# Reading a nanobody's interface with CsgE

The surface this nanobody covered on CsgE, a curli assembly and transport component from Hymenobacter, comprised an exposed strand, the loop after it and a neighboring helix. It mixed hydrophobic side chains with glutamates, glutamines and accessible backbone.

Target: MPPAKLEEALRLMLRADSASQHAGAESAGLVLDQALSKPGHDFYDLFYNSFEAPPGSNDFTVLVGERPGRGNSSLVVLTVNDQELIETPLPTRLDQMEELVAQAVEIAQGFLVEAQNVSRQLESGRRTPLEVY

Starting nanobody: QVQLVESGGGLVQAGGSLRLSCAASGFTVSEHSMYWYRQAPGKEREWVAAIFASDGATRYADSVKGRFTISRDNAKNTVYLQMNSLKPEDTAVYYCNVFIFDADDDVNNYWGQGTQVTVSA

Here is the predicted structure of the unmutated complex.
Amino acid sequence: MPPAKLEEALRLMLRADSASQHAGAESAGLVLDQALSKPGHDFYDLFYNSFEAPPGSNDFTVLVGERPGRGNSSLVVLTVNDQELIETPLPTRLDQMEELVAQAVEIAQGFLVEAQNVSRQLESGRRTPLEVY
Amino acid sequence: QVQLVESGGGLVQAGGSLRLSCAASGFTVSEHSMYWYRQAPGKEREWVAAIFASDGATRYADSVKGRFTISRDNAKNTVYLQMNSLKPEDTAVYYCNVFIFDADDDVNNYWGQGTQVTVSA
Repeated sequence: MPPAKLEEALRLMLRADSASQHAGAESAGLVLDQALSKPGHDFYDLFYNSFEAPPGSNDFTVLVGERPGRGNSSLVVLTVNDQELIETPLPTRLDQMEELVAQAVEIAQGFLVEAQNVSRQLESGRRTPLEVY
Repeated sequence: QVQLVESGGGLVQAGGSLRLSCAASGFTVSEHSMYWYRQAPGKEREWVAAIFASDGATRYADSVKGRFTISRDNAKNTVYLQMNSLKPEDTAVYYCNVFIFDADDDVNNYWGQGTQVTVSA
């Protein structure tokens, strides 16, 4: 059974239990593969298998994409909630890819923790103006 | 040999400004995406800002947007982090970072030694 299918089944079960509440924190987000090349899909698979949404995170999107680099190279692009956080040459050697994936996971998880803190402040502080990025 | 050396940290009062520098050697800063991170005592390292190689686009963590600006000076091979309107919550060691992959090299992820920023109330 593919891991993605098992994870989808788990998400459906958790959402079915939520009747009067916010969406289930552990399954509310999406991790999407928009890579084009085999190394890009390999990056996504490694990222997906390593990534754990921070507790309390919901309604997030993580997107793994590819962009043309200089010359004929490809760049992997990691986007979290429509904000590009990483753009880096796509490694093809496994040990290099694993190192970049570990950093990408750290960045995505840290960014989602920060997004939680901002959301919590808005809820507790009524309406606080946020600076535009 | 790739090396990153941060400088410009120090003690500053809340509301003040600092500019951090990351002097790079062994590679050309305009050819690689460069990142700033920070780590406060007892907390996990957090991403702060990025400048992308492909188009020079900049990205920021939500907590620093509008206050911090990442930039680079290609002639000096240096990346900067201009930090304005500093808050006590910005107190941390700041690190610059680059990921460079090379089939012949076992080290790909490079960090500087860090520079301490302390913001007093």

Residues are numbered sequentially along each chain, not by an antibody scheme. All structures and binding changes here came from a model's predictions of each variant's interface, and none was measured.

## Trial 1: p.Phe52Ala

The p.Phe52Ala variant was predicted to bind far worse than the starting design. In the binder's CDR2, Phe52 had lain along the target strand from Glu84 to Glu87. With only alanine's methyl group there, the model could not place the binder reliably, suggesting that the ring anchored it.

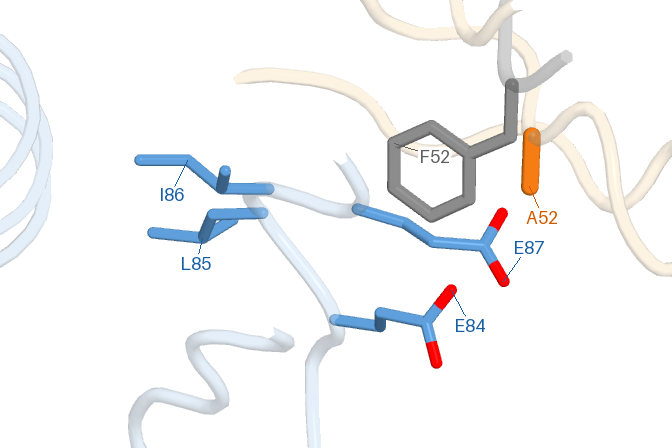
p.Phe52Ala beside target Glu84 to Glu87, with the old side chain gray, the new one orange and target residues blue. Here and below, any dashes link polar atoms that lie close in one sampled model; a bond that most other predictions lack is treated as absent in the text.

## Trial 2: p.Ser30Thr

For p.Ser30Thr, the prediction read: binding essentially unchanged. Neither serine nor threonine at this CDR1 position kept up contact with the target, so the extra methyl probably had nothing to act on.

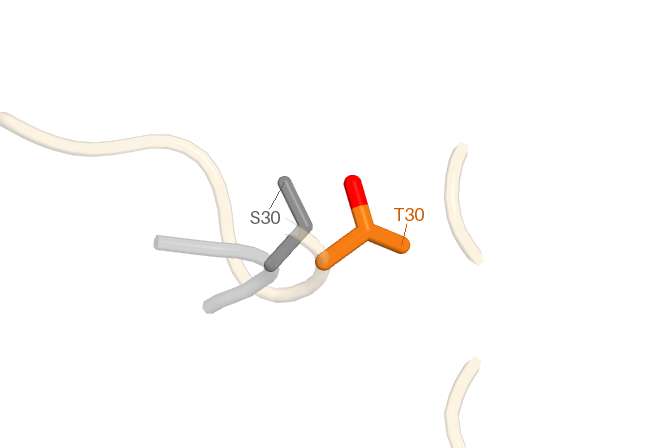
p.Ser30Thr, with no target residue near enough to draw.

## Trial 3: p.Phe99Leu

Placed in the running best, p.Phe99Leu left predicted binding about where it was. Phe99 in CDR3 had rested against target Thr88, Pro91, Glu99 and Leu100; leucine retained Thr88 and Leu100. With contacts elsewhere both gained and lost, a smaller hydrophobe seemed adequate, but it was not kept.

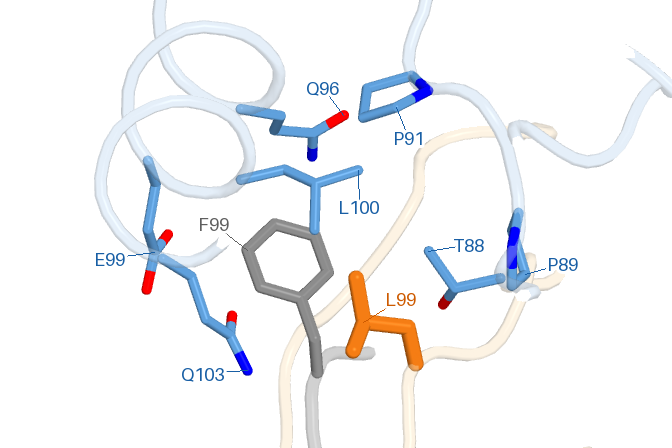
p.Phe99Leu among target residues including Thr88, Pro91, Glu99 and Leu100.

## Trial 4: p.Phe52Asn

Once p.Phe52Asn was introduced, the modelled interaction weakened sharply. Phenylalanine's contact with target Glu84 to Glu87 again gave way to an uncertain placement. Polar asparagine served no better than alanine, pointing to a need for a broad nonpolar face.

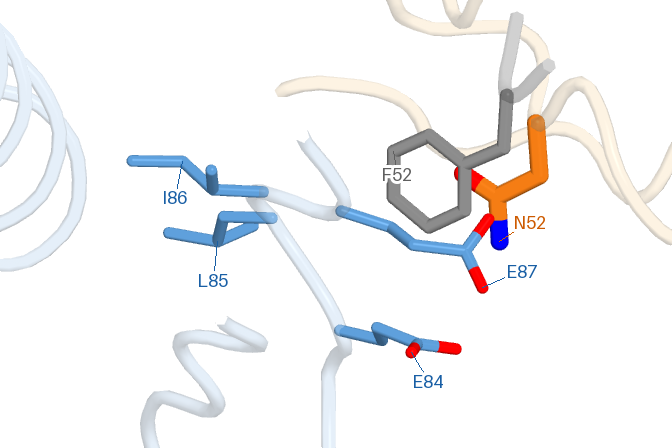
p.Phe52Asn beside target Glu84, Leu85, Ile86 and Glu87.

## Trial 5: p.Asn108Arg

The p.Asn108Arg variant was predicted to bind better and became the running best. In CDR3, Asn108 had touched target Gln96, whereas arginine sat near the similarly positive Arg93, hardly an obvious benefit. The pose shifted, however: binder Asp106 gained hydrogen bonds to target Thr92, and binder Phe99 reached Gln103, while binder Arg59 lost its salt bridge with Glu84. The gain may have come from this rearrangement.

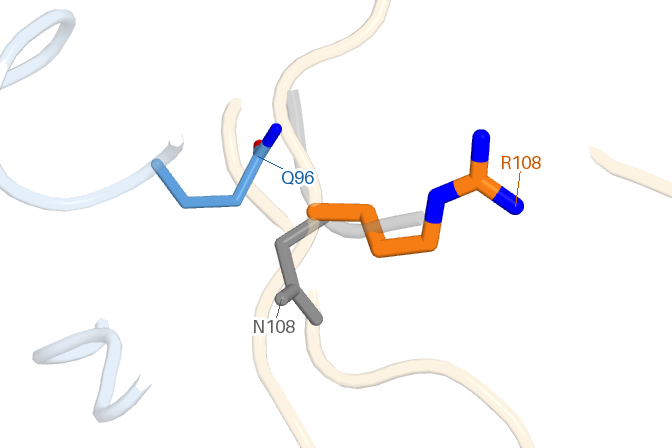
p.Asn108Arg near target Gln96, with the old binder overlaid on the new pose.

## Trial 6: p.Arg59Tyr

The news on p.Arg59Tyr was much poorer predicted binding. Arg59 in CDR2 had hydrogen-bonded to the backbone of target Glu84, while tyrosine only grazed Gln83 and Glu84. The bulky ring apparently offered little in exchange.

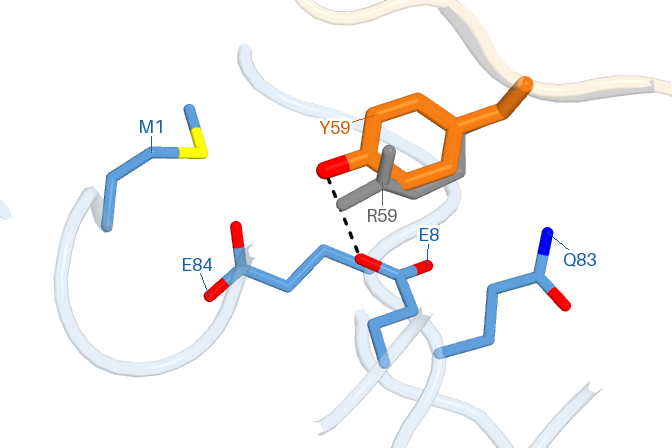
p.Arg59Tyr near target Gln83 and Glu84, with the old binder overlaid on the new pose.

## Trial 7: p.Arg59Pro

The verdict on p.Arg59Pro was stronger predicted binding, and it joined the running best. Proline also surrendered the hydrogen bond to target Glu84, but nestled against Leu85. That bond was evidently dispensable, and a compact nonpolar ring seemed to fit here where tyrosine had not.

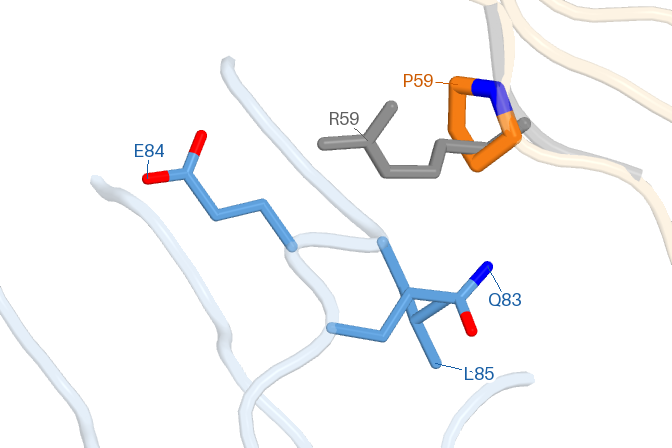
p.Arg59Pro beside target Gln83, Glu84 and Leu85, with the old binder overlaid on the new pose.

## Trial 8: p.Arg108Asp

Added to the running best, p.Arg108Asp scarcely moved predicted binding. Binder Arg108, by then touching target Gln96, still lay near Arg93. Aspartate lost the Gln96 contact but formed a salt bridge with Arg93. The trade may have been even, or charge may have mattered little here. Arginine stayed.

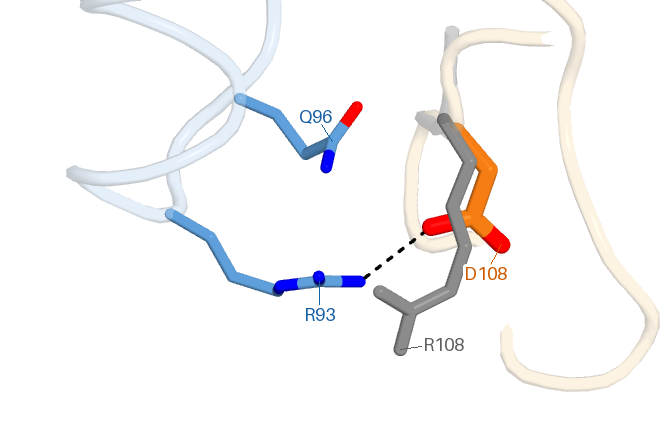
p.Arg108Asp with target Arg93 and Gln96.

## Trial 9: p.Ser54Asn

With p.Ser54Asn in place, the computed interaction weakened. The hydroxyl of Ser54 in CDR2 had hydrogen-bonded to target Arg67 and Glu87. Asparagine kept the backbone bond to Glu87, but its side chain merely leaned on that residue. The longer amide probably could not reproduce serine's geometry.

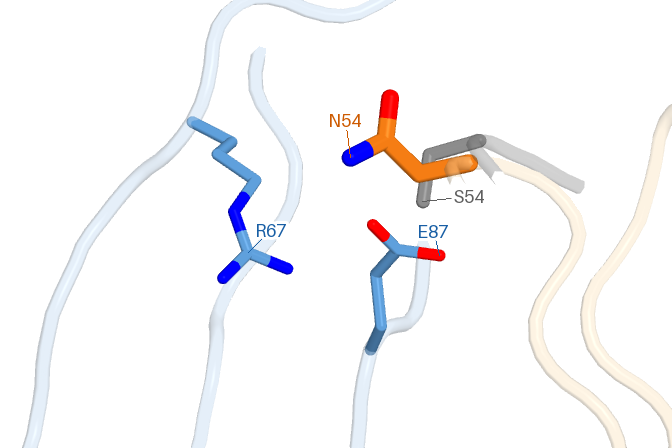
p.Ser54Asn with target Arg67 and Glu87.

## Trial 10: p.Phe99Ser

The p.Phe99Ser variant was expected to bind far worse. Binder Phe99 had filled the space among target Thr88, Glu99, Leu100 and Gln103; serine only brushed Thr88 and Pro89. Binder Trp111 also lost contact with Gln103. Given that leucine had been tolerated earlier, hydrophobic bulk looked more important than aromaticity.

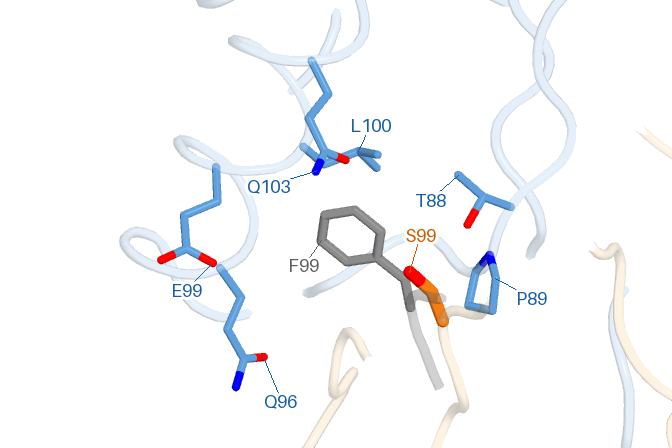
p.Phe99Ser among target residues including Thr88, Pro89, Glu99, Leu100 and Gln103.

## Trial 11: p.Asp106Tyr

The story with p.Asp106Tyr was weaker predicted binding. Asp106 in CDR3 had made a hydrogen bond to target Thr92 and a salt bridge with Arg93. Tyrosine still touched and hydrogen-bonded to Arg93, but lost both the charge pairing and the Thr92 bond. Those losses, along with fewer contacts from binder Phe99, plausibly explained the decline.

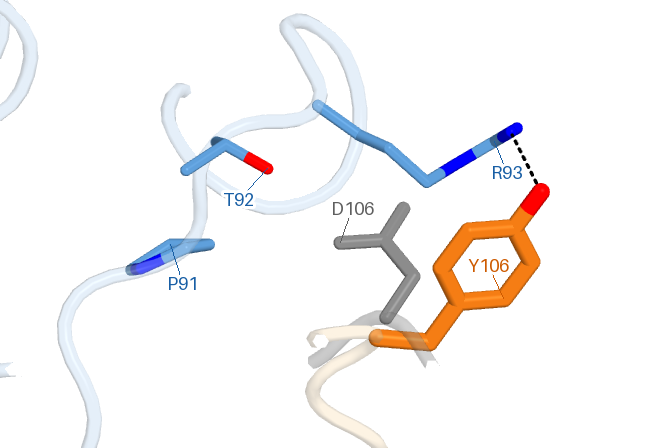
p.Asp106Tyr beside target Pro91, Thr92 and Arg93.

## Trial 12: p.Ala53His

For p.Ala53His, the model reported no real change in binding. This CDR2 position hydrogen-bonded to target Glu87 through its backbone, which histidine did just as alanine had. The larger side chain added no contact and was not retained.

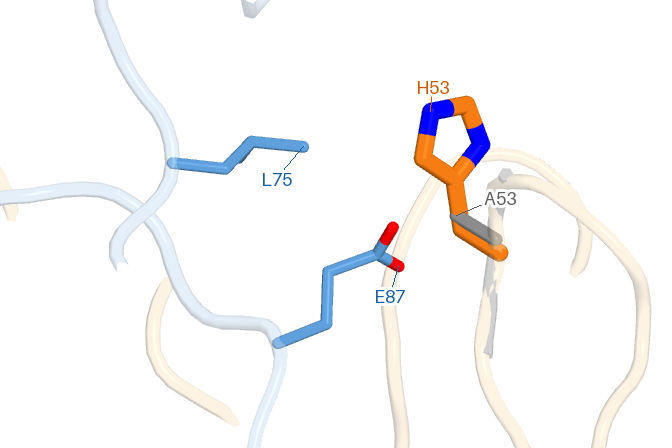
p.Ala53His near target Leu75 and Glu87.

## Trial 13: p.Arg108Ser

In the running best, p.Arg108Ser left expected binding much as it was. Serine exchanged arginine's contact with target Gln96 and its unfavorable proximity to Arg93 for a hydrogen bond to Arg93. Arginine stayed, but with positive, negative and neutral residues faring alike, its charge was unlikely to explain the earlier gain.

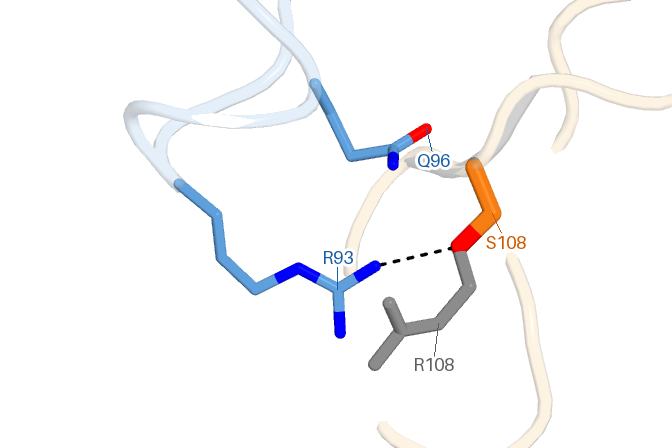
p.Arg108Ser with target Arg93 and Gln96.

## Trial 14: p.Ile100Val

Once p.Ile100Val was made, the predicted interaction strengthened, giving a new running best. Neither residue at this CDR3 position consistently touched the target, so contacts did not explain the result. Removing a methyl between binder Phe99 and Phe101 might have helped the loop settle.

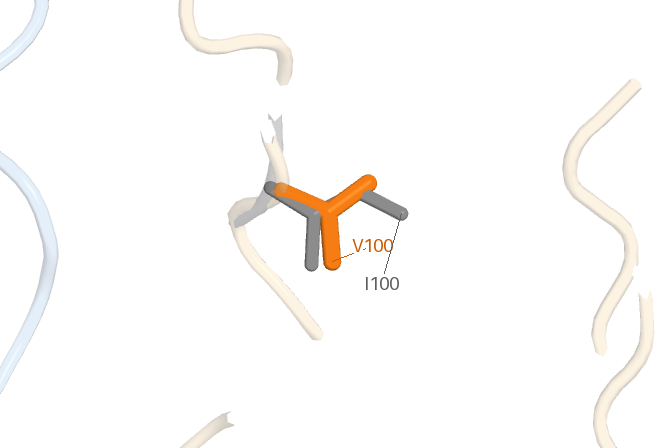
p.Ile100Val, with no target residue within drawing range.

## Trial 15: p.Asn109Arg

The p.Asn109Arg variant bound far worse in the model. Asn109 in CDR3 had hydrogen-bonded to target Glu99 and Gln103, and through its backbone to Gln96. Arginine kept a bond to Gln103 and formed a salt bridge with Glu99, but lost the Gln96 bond. Binder Phe99 and Trp111 also lost helix contacts, suggesting that the long side chain disturbed a close fit.

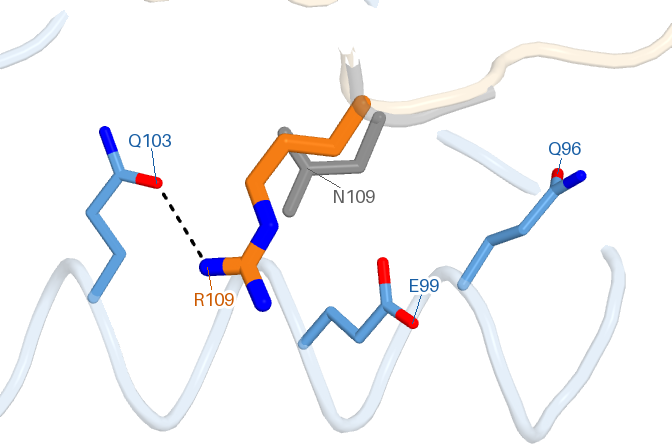
p.Asn109Arg against target Gln96, Glu99 and Gln103.

## Trial 16: p.Ala53Val

As for p.Ala53Val, predicted binding fell. The binder's backbone hydrogen bond to target Glu87 survived, leaving no clear explanation in the contacts. Since histidine had been tolerated, valine's branching near the backbone was a likelier cause than size.

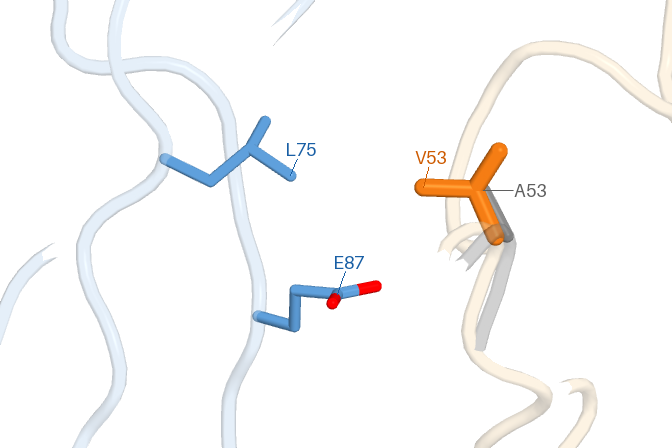
p.Ala53Val near target Leu75 and Glu87.

## What the predictions favored

The best design combined p.Asn108Arg, p.Arg59Pro and p.Ile100Val. It had a confidently modelled interface and was predicted to bind far better than the start.

Final nanobody: QVQLVESGGGLVQAGGSLRLSCAASGFTVSEHSMYWYRQAPGKEREWVAAIFASDGATPYADSVKGRFTISRDNAKNTVYLQMNSLKPEDTAVYYCNVFVFDADDDVRNYWGQGTQVTVSA

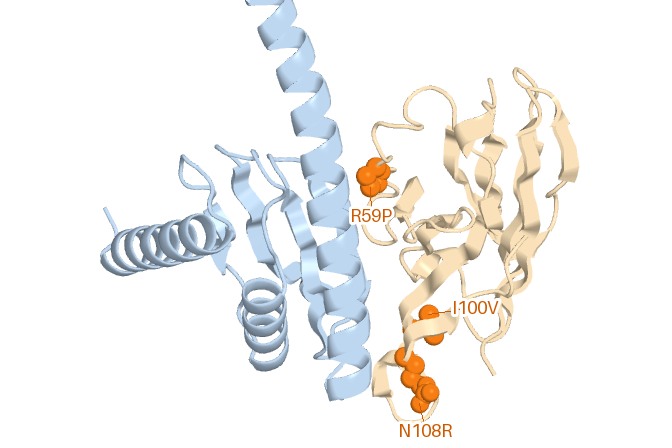
The final complex, with the target pale blue, the binder pale orange and the substituted side chains as orange spheres.

Along the target strand, the predictions favored a broad nonpolar face at binder position 52, compact proline at 59 against Leu85, and serine's short hydroxyl at 54 for Arg67 and Glu87. Binder Ser33 and Tyr35 also hydrogen-bonded to this strand, though neither was varied.

Toward the target's loop and helix, they favored a sizable hydrophobe at binder position 99, aspartate at 106 facing Arg93, and asparagine at 109 linking Gln96, Glu99 and Gln103. Position 108 accepted arginine, aspartate or serine, and valine was preferred to isoleucine at 100 for unclear reasons.

The changes to avoid in the binder were small residues at 52 or 99, tyrosine at 59 or 106, asparagine at 54, valine at 53 and arginine at 109. In these models, a new salt bridge was no guarantee of improvement, and preserving close packing and short hydrogen bonds appeared to matter more.